The target is a DUF952 domain-containing protein from Euzebya. The site takes in an acidic helical stretch from A26 to E31, a largely aromatic patch formed by H35, C36, V45, Y49, Y50 and F82, and a loop from D74 to G79. R48 and R78 supply positive charge.

Target sequence: MTAGPVIVHVIGRDEWAAVADVLAPASLEVEGFVHCADPDQVAGVIERYYADRDDLLLLQIDVGRVEAPIVREDTTGRGEAFPHVYGPIPRAAVVDVTPA

The starting binder is an antibody Fv, numbered sequentially along each chain: VH: QVQLVESGGGVAQPGRSLRLSCAASGFTFSEEAMHWVRQAPGKGLEWVAGIWSDGSKKYYTDSVKGRFTISRDNSRSTLYLDINSLRAEDTAVYYCARFELLWDLGFEALWGLGTLVTVSS VL: DIQVTQSPSSLSAFVGDRVTITCRASQGIYKKLNWYQQKPGRAPKLLISSATSLQRGVPSRFTASGSGTHFTLTISSLQPEDFATYYCQQVFQFPLGAFGGGTKVDIK

Predicted structure:
Amino acid sequence: MTAGPVIVHVIGRDEWAAVADVLAPASLEVEGFVHCADPDQVAGVIERYYADRDDLLLLQIDVGRVEAPIVREDTTGRGEAFPHVYGPIPRAAVVDVTPA
Amino acid sequence: QVQLVESGGGVAQPGRSLRLSCAASGFTFSEEAMHWVRQAPGKGLEWVAGIWSDGSKKYYTDSVKGRFTISRDNSRSTLYLDINSLRAEDTAVYYCARFELLWDLGFEALWGLGTLVTVSS
Amino acid sequence: DIQVTQSPSSLSAFVGDRVTITCRASQGIYKKLNWYQQKPGRAPKLLISSATSLQRGVPSRFTASGSGTHFTLTISSLQPEDFATYYCQQVFQFPLGAFGGGTKVDIK
């Protein structure tokens, strides 16, 4: 069994339930990419951006199954770069789903 | 209370210098990029300068490069704009601003009240 | 750097009129464009983020649309409090600073 690198996407339970074949959040249309985090960044992301939510899931995404470019960049000027996925993510790339 | 308060404006002669300050409160200043935006009397908004949260990158509009310096003191939660070689066209209200991009596709804009710089002979 | 241009630079309208303001970006910015309202002596107030999303407390007569390089702000029935200057702002690339030249909406 080969463990590949993973990135994490934070999503609401209802939004995840509506995903069929492809994960294509609104950020793709709005910003051009899907927001993701490396595993060690997730706690900070939840605290900063999602502290008032109790309906969140963590999607573990196998990088090897993502065809779209993954660019680690800081688009906010806050000094932390995050993996941004510039395209839709196949549902099959999601290898685990856990509560946040 | 989240707020930004500018100071240091006033009347100055061409060729002189001023330091503008912006005191931040109610948020973690050291984690935020910050901006200066000016507005000449009767004119539109002009972005002037921006600085990363740790001060590592600084950006300027072309008309102020070489004359203006943006800086920050994170220990005092204060943003600065040093305005050198003042020109008449630098006459404006100067706003301190925080433009925050949120992961839920939200956006927050926090503006100060502005400080007036008047350059006259 | 990304430039945004705004039209018209001014307009006059009656209360109840429908007005439309346009903003064009020098390159594709997806939906990373904001709209602000500014009244004399005041800091700008954010009305619309992400090209189409109304900020909390903004009346529903304000609507906005667009993506890529072409964006509009529409006021469906102009009210006395809507007489102000309106600005667009690109927020696609740091530093988040290119504003349109503004559109002054005056009472006729």

All structures here are models, and computation, not measurement, decides whether a change strengthens binding, weakens it or leaves it alone.

The first mutant is heavy-chain L101T, in CDR-H3, where the leucine rests against target T76. It is a better predicted binder and becomes the best design so far. The threonine only grazes target E31 and Y49, while neighboring heavy-chain L102 now meets Y49. A smaller side chain may let the loop settle more comfortably.

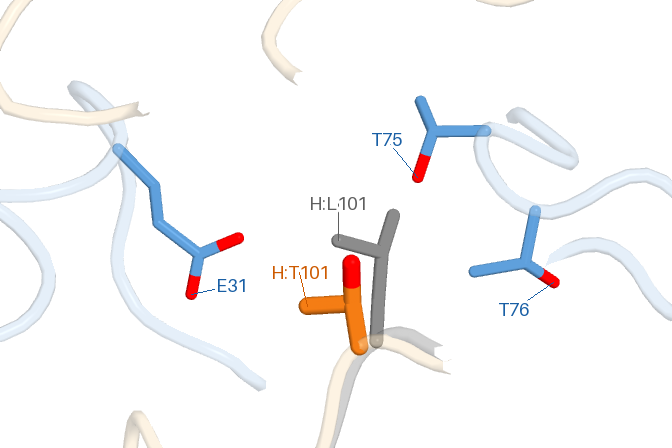
Heavy-chain L101T near target E31, T75 and T76, with the old side chain gray, the new one orange and target residues blue. The close-ups each come from a single predicted structure, whose polar contacts are dashed; the text counts only contacts that most of the models share.

Next come heavy-chain W52L/E100Q/W103L and light-chain K31L. W52 lies against target D74 and G77, E100 forms salt bridges with R48 and R78, and W103 fills the aromatic patch. K31 pairs with target E29 and makes a backbone hydrogen bond to V30. The combination is predicted to be very damaging. The salt bridges of both charged residues disappear, L52 loses target D74, and L103 loses C36, V45 and F82. Any of these losses could contribute.

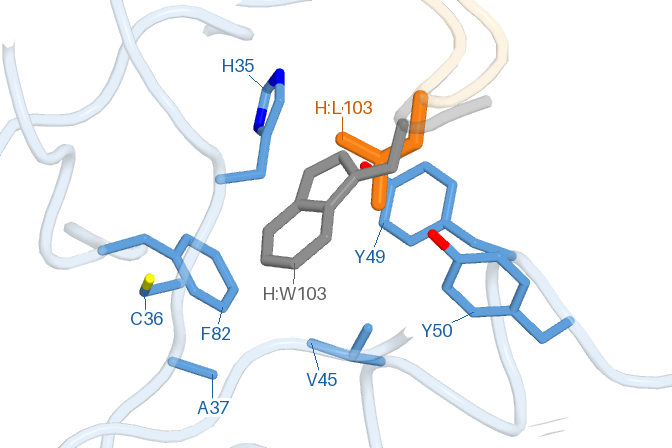
Heavy-chain W103L among target H35, C36, V45, Y49, Y50 and F82.

Heavy-chain S53R/D104S is combined with light-chain Y30R/K32R. S53 hydrogen-bonds to the backbone of target G77 and R78, and D104 brushes Y50. Y30 covers target E31 and G32, while K32 touches V30 and forms a salt bridge with E31. This is a far poorer predicted binder, with no reliable placement on the target. An arginine beside target R78 could be crowded and repelled, but the cause cannot be isolated.

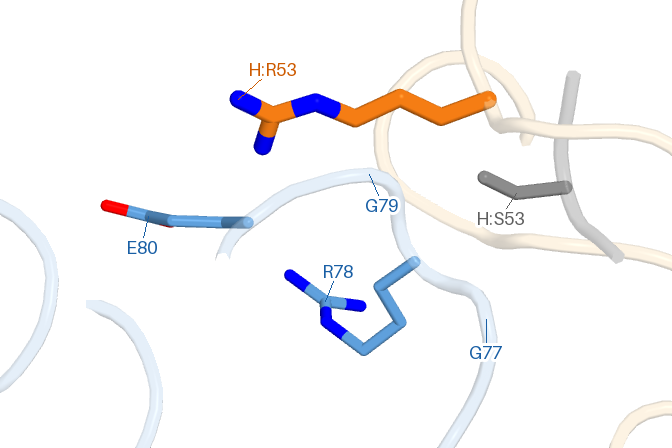
Heavy-chain S53R beside target G77, R78 and G79.

Light-chain F92K/P95F alters CDR-L3, where F92 just reaches target E31 and P95 has no consistent contact. The pair is predicted to be advantageous and is carried forward. K92 makes no lasting contact, but F95 lies against target T76 and G77. A flat ring suits the exposed backbone at a glycine, which may explain the gain, though neither change is tested alone.

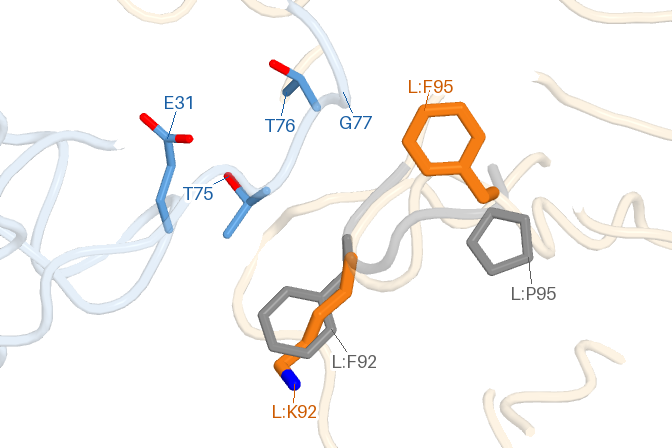
Light-chain F92K/P95F near target E31, T76 and G77.

Heavy-chain L105F replaces a leucine that touches target A26 and V30. The change is predicted to be tolerated, with about the same result as before, and is not kept. The phenylalanine has no persistent contact, suggesting that the leucine's contacts contribute little here.

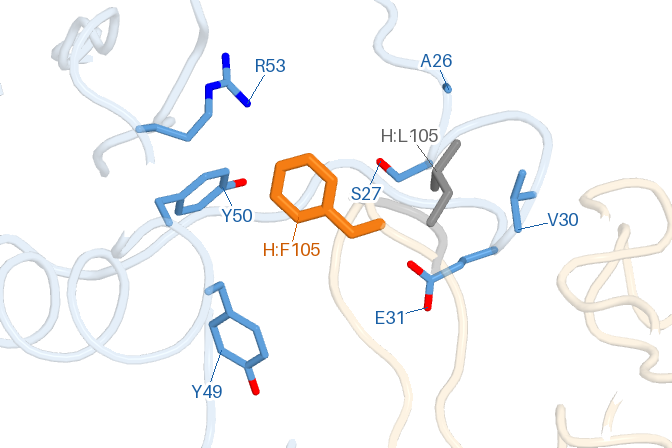
Heavy-chain L105F near target A26, S27, V30 and E31.

In heavy-chain A33I/S53L/E100D/T101V, the outgoing A33 touches target G77, S53 bonds to the G77 and R78 backbone, E100 pairs with R78, and T101 skims E31, Y49 and T76. The mutant is a much poorer predicted binder. I33 reaches target R78 and D100 pairs with both R48 and R78, but L53 loses the hydrogen bonds. Light-chain F94 and F95 also leave target T76. The added bulk may push the antibody away from this loop.

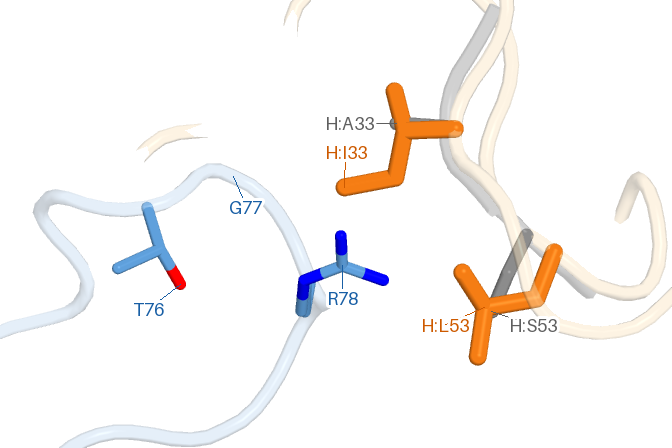
Heavy-chain A33I/S53L by target T76, G77 and R78, with the earlier binder laid onto the new pose.

The next mutant joins heavy-chain T101H/D104M to light-chain K32F/F95P. T101 has only glancing contacts and D104 no regular one. K32 forms its salt bridge with target E31, and F95 covers T76 and G77. The prediction is for severe damage. The model finds no trustworthy binding position, so there are no contacts to explain it.

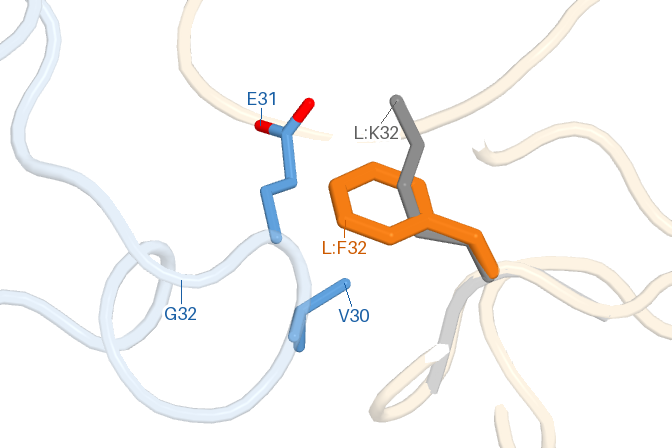
Light-chain K32F near target V30, E31 and G32, laid onto the earlier design's pose.

Light-chain K32F/F95P is then tried alone, replacing the same partners of target E31 and of T76 and G77. It too is a far poorer predicted binder, again without a dependable placement, so the heavy-chain changes are not needed for that result. Earlier designs dock with P95, which casts suspicion on K32F, a bulky nonpolar ring facing a carboxylate.

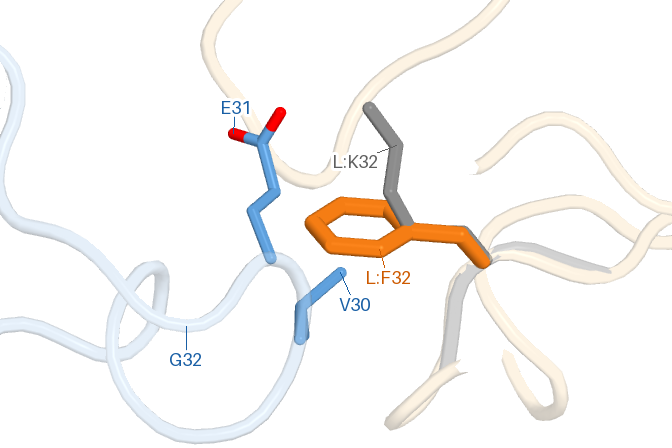
Light-chain K32F in the double mutant, laid onto the earlier design's pose beside target V30, E31 and G32.

Heavy-chain W52K/W103Y exchanges the tryptophan on target D74 and G77 and the one in the aromatic patch. This is predicted to be strongly damaging. K52 gains a salt bridge with target D74 and Y103 a hydrogen bond to the H35 backbone, but Y103 misses F82 and light-chain F95 loses T76. The new polar bonds apparently cannot replace the broad surfaces of the tryptophans.

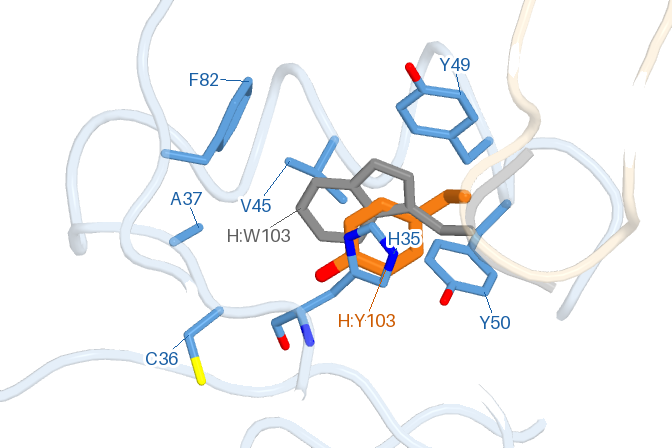
Heavy-chain W103Y among target H35, V45, Y49, Y50 and F82.

Heavy-chain A33Y with light-chain Y30H changes the residues lying on target G77 and on target E31 and G32, respectively. The result is a poorer predicted binder. Both new residues keep those partners, and light-chain F95 adds target T75, so the contacts do not explain the decline.

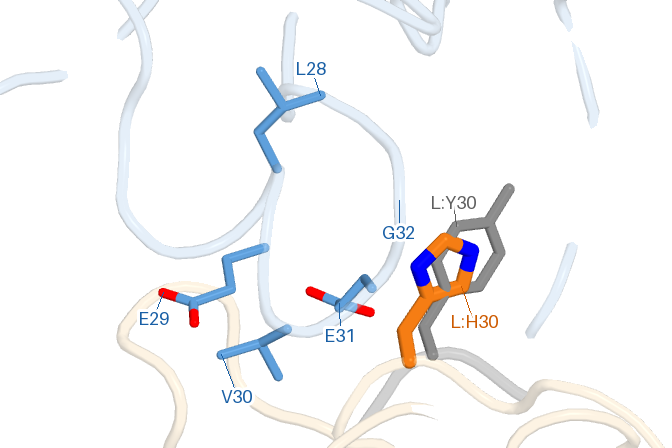
Light-chain Y30H beside target E31 and G32.

Heavy-chain E31W/S53Y/T101D is paired with light-chain F94H. Heavy-chain E31 forms a salt bridge with target R48, S53 bonds to the G77 and R78 backbone, and T101 lightly touches target E31, Y49 and T76. F94 rests on target T76. A large drop in binding is predicted. W31 meets target R48 without a charge to pair with it, Y53 keeps only the backbone-to-backbone bond to G77, and H94 scarcely reaches T75 and T76. D101 sits close to target E31, where like charges probably add to the cost.

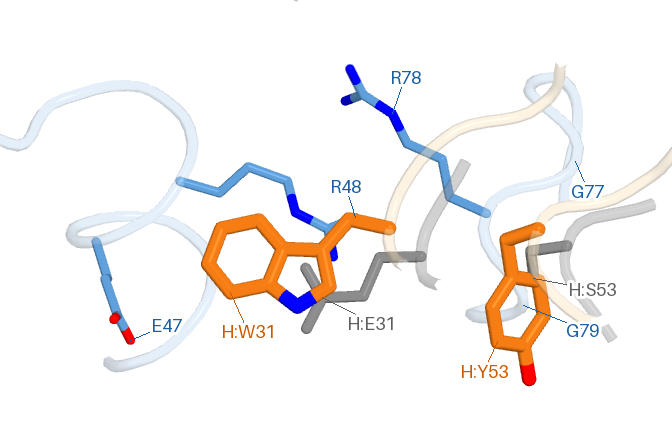
Heavy-chain E31W/S53Y near target R48, G77, R78 and G79.

Heavy-chain E31Y and light-chain K31R replace the salt-bridge partners of target R48 and E29, respectively. Together they are predicted to be damaging. R31 preserves the bridge to target E29 and the backbone bond to V30. Y31 bonds to target R78 through its backbone but gives up the R48 bridge, which seems the likelier cause.

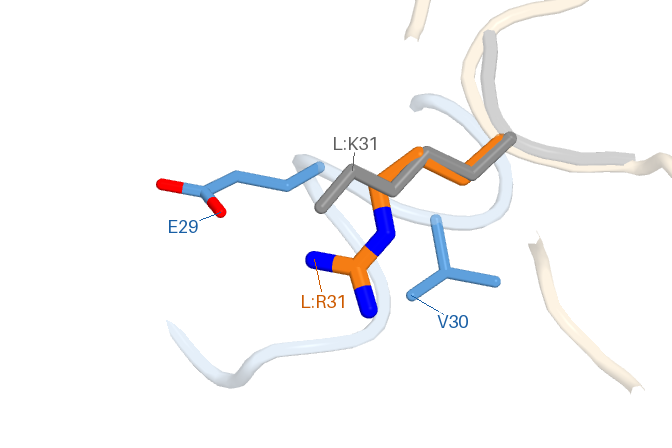
Light-chain K31R with target E29 and V30.

Heavy-chain D104E/L105F comes with light-chain K32T/G97T. D104 and G97 have no stable contacts, L105 touches target A26 and V30, and K32 pairs with target E31. This mutant is a better predicted binder and takes over as the best design so far. The longer E104 reaches target Y50, F105 touches A26, and T32 stays against E31 without a salt bridge. T97 remains out of contact. L105F alone was neutral, so the gain probably needs at least one other change, and the light-chain K32 salt bridge is dispensable in this setting.

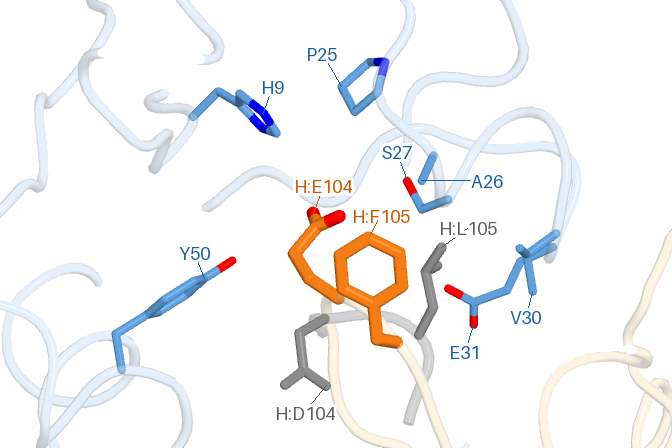
Heavy-chain D104E/L105F near target A26, S27, V30 and Y50.

Heavy-chain E100T is combined with light-chain T32F/F94T/F95P. E100 pairs with target R48, T32 touches target E31, and both phenylalanines lie on T76, with F95 also on G77. Predicted binding is far poorer, and no convincing complex emerges. This echoes the earlier mutants carrying light-chain F32 and P95, although removing E100 and F94 could also matter.

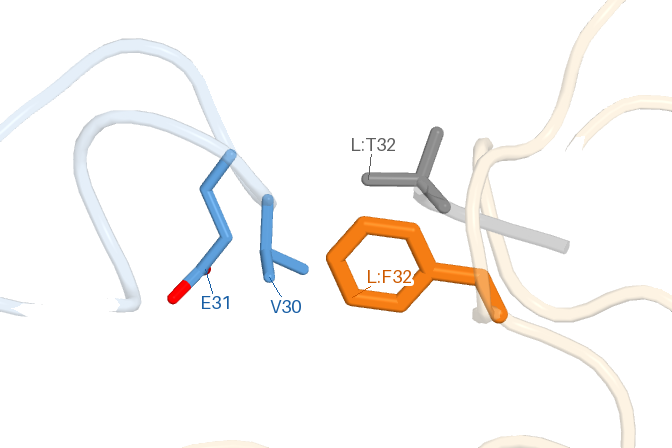
Light-chain T32F beside target V30 and E31.

Heavy-chain W103L is now tested singly, where the tryptophan contacts target H35, C36, V45, Y49 and F82. It makes a poorer predicted binder. The leucine touches target H35, Y49 and Y50 but loses C36, V45 and F82, and new hydrogen bonds from heavy-chain E104 to target S27 do not make up the difference. The patch appears to need a larger side chain.

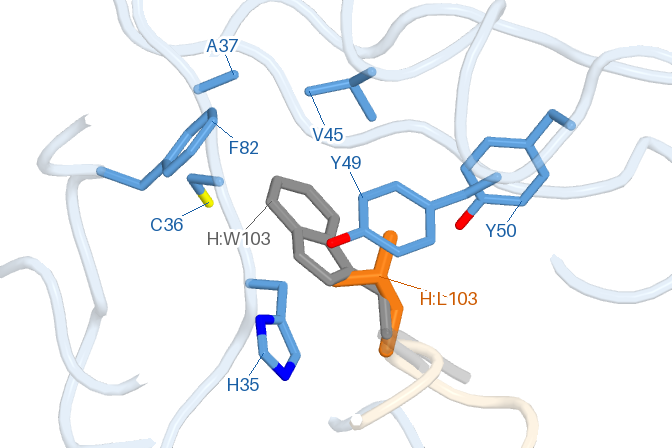
Heavy-chain W103L as a single change, among target H35, C36, V45, Y49, Y50 and F82.

Heavy-chain S53T/W103F with light-chain S50T/F94M keeps each side chain in a similar chemical class. S53 bonds to the target G77 and R78 backbone, W103 occupies the aromatic patch, S50 touches target V30, and F94 touches T76. The set is predicted to be very damaging. T50 keeps its contact, but T53 loses the bond to target R78, F103 misses C36 and F82, and M94 only brushes T75. Despite some gains elsewhere, these small losses of fit may add up.

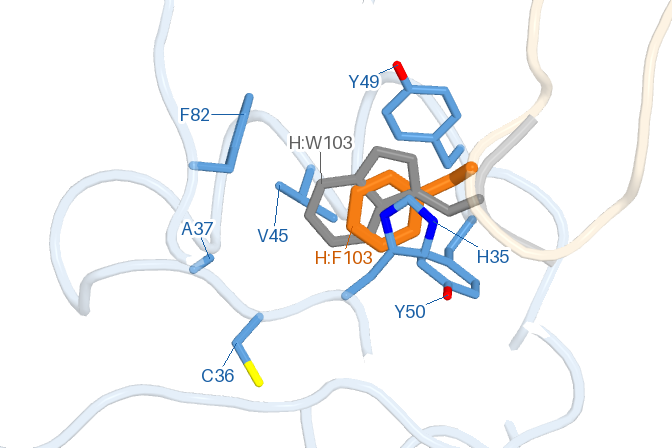
Heavy-chain W103F among target H35, C36, V45, Y49, Y50 and F82.

Light-chain T32D replaces the threonine lying against target E31. It is a far poorer predicted binder, and the model cannot place it with confidence. Aspartate is close to threonine in size, so repulsion from target E31 is the likely reason.

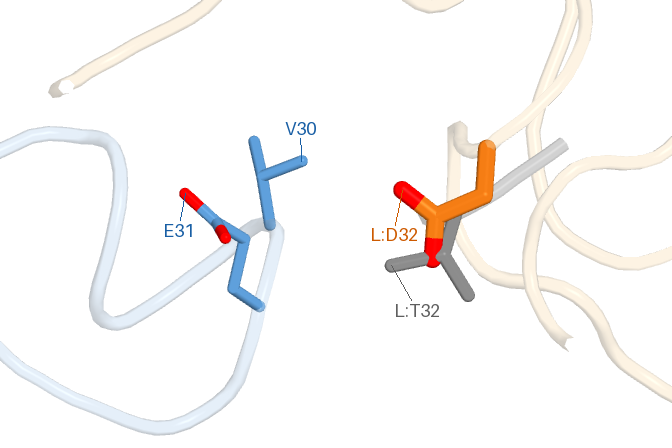
Light-chain T32D beside target V30 and E31.

The best design overall carries heavy-chain L101T/D104E/L105F and light-chain K32T/F92K/P95F/G97T. It is a far better predicted binder than the start, and its interface is modelled with confidence.

Final sequence: VH: QVQLVESGGGVAQPGRSLRLSCAASGFTFSEEAMHWVRQAPGKGLEWVAGIWSDGSKKYYTDSVKGRFTISRDNSRSTLYLDINSLRAEDTAVYYCARFETLWEFGFEALWGLGTLVTVSS VL: DIQVTQSPSSLSAFVGDRVTITCRASQGIYKTLNWYQQKPGRAPKLLISSATSLQRGVPSRFTASGSGTHFTLTISSLQPEDFATYYCQQVKQFFLTAFGGGTKVDIK

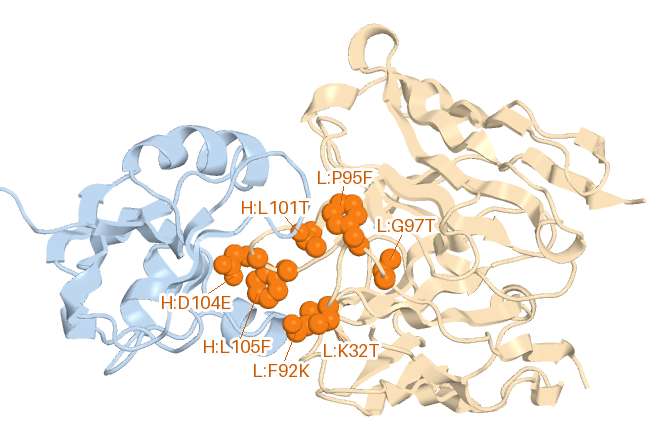
The final complex, with the target pale blue, the binder pale orange and side chains that differ from the start shown as orange spheres.

The predictions favor a tryptophan at heavy-chain 103, spanning the aromatic patch from target H35 to F82. Every mutant with a smaller residue there fares worse, including the single change to leucine. Along the target's D74 to G79 loop, they favor broad rings at heavy-chain 52 and light-chain 94 and 95, with a small residue at heavy-chain 33 and a hydrogen-bonding serine at heavy-chain 53. That evidence comes from combined changes and is less certain. In CDR-H3, threonine is preferred to leucine at 101, glutamate at 104 reaches target Y50, and 105 accepts leucine or phenylalanine.

The favored charges mirror the target's, with heavy-chain E31, E32 and E100 facing R48 and R78, and light-chain K31 facing E29. Beside target E31, the models keep a tyrosine at light-chain 30 and accept threonine or lysine at light-chain 32. They argue against an acid at light-chain 32 and, more tentatively, against a phenylalanine there, an acid at heavy-chain 101, bulk at heavy-chain 53, or trading the tryptophans for extra polar bonds.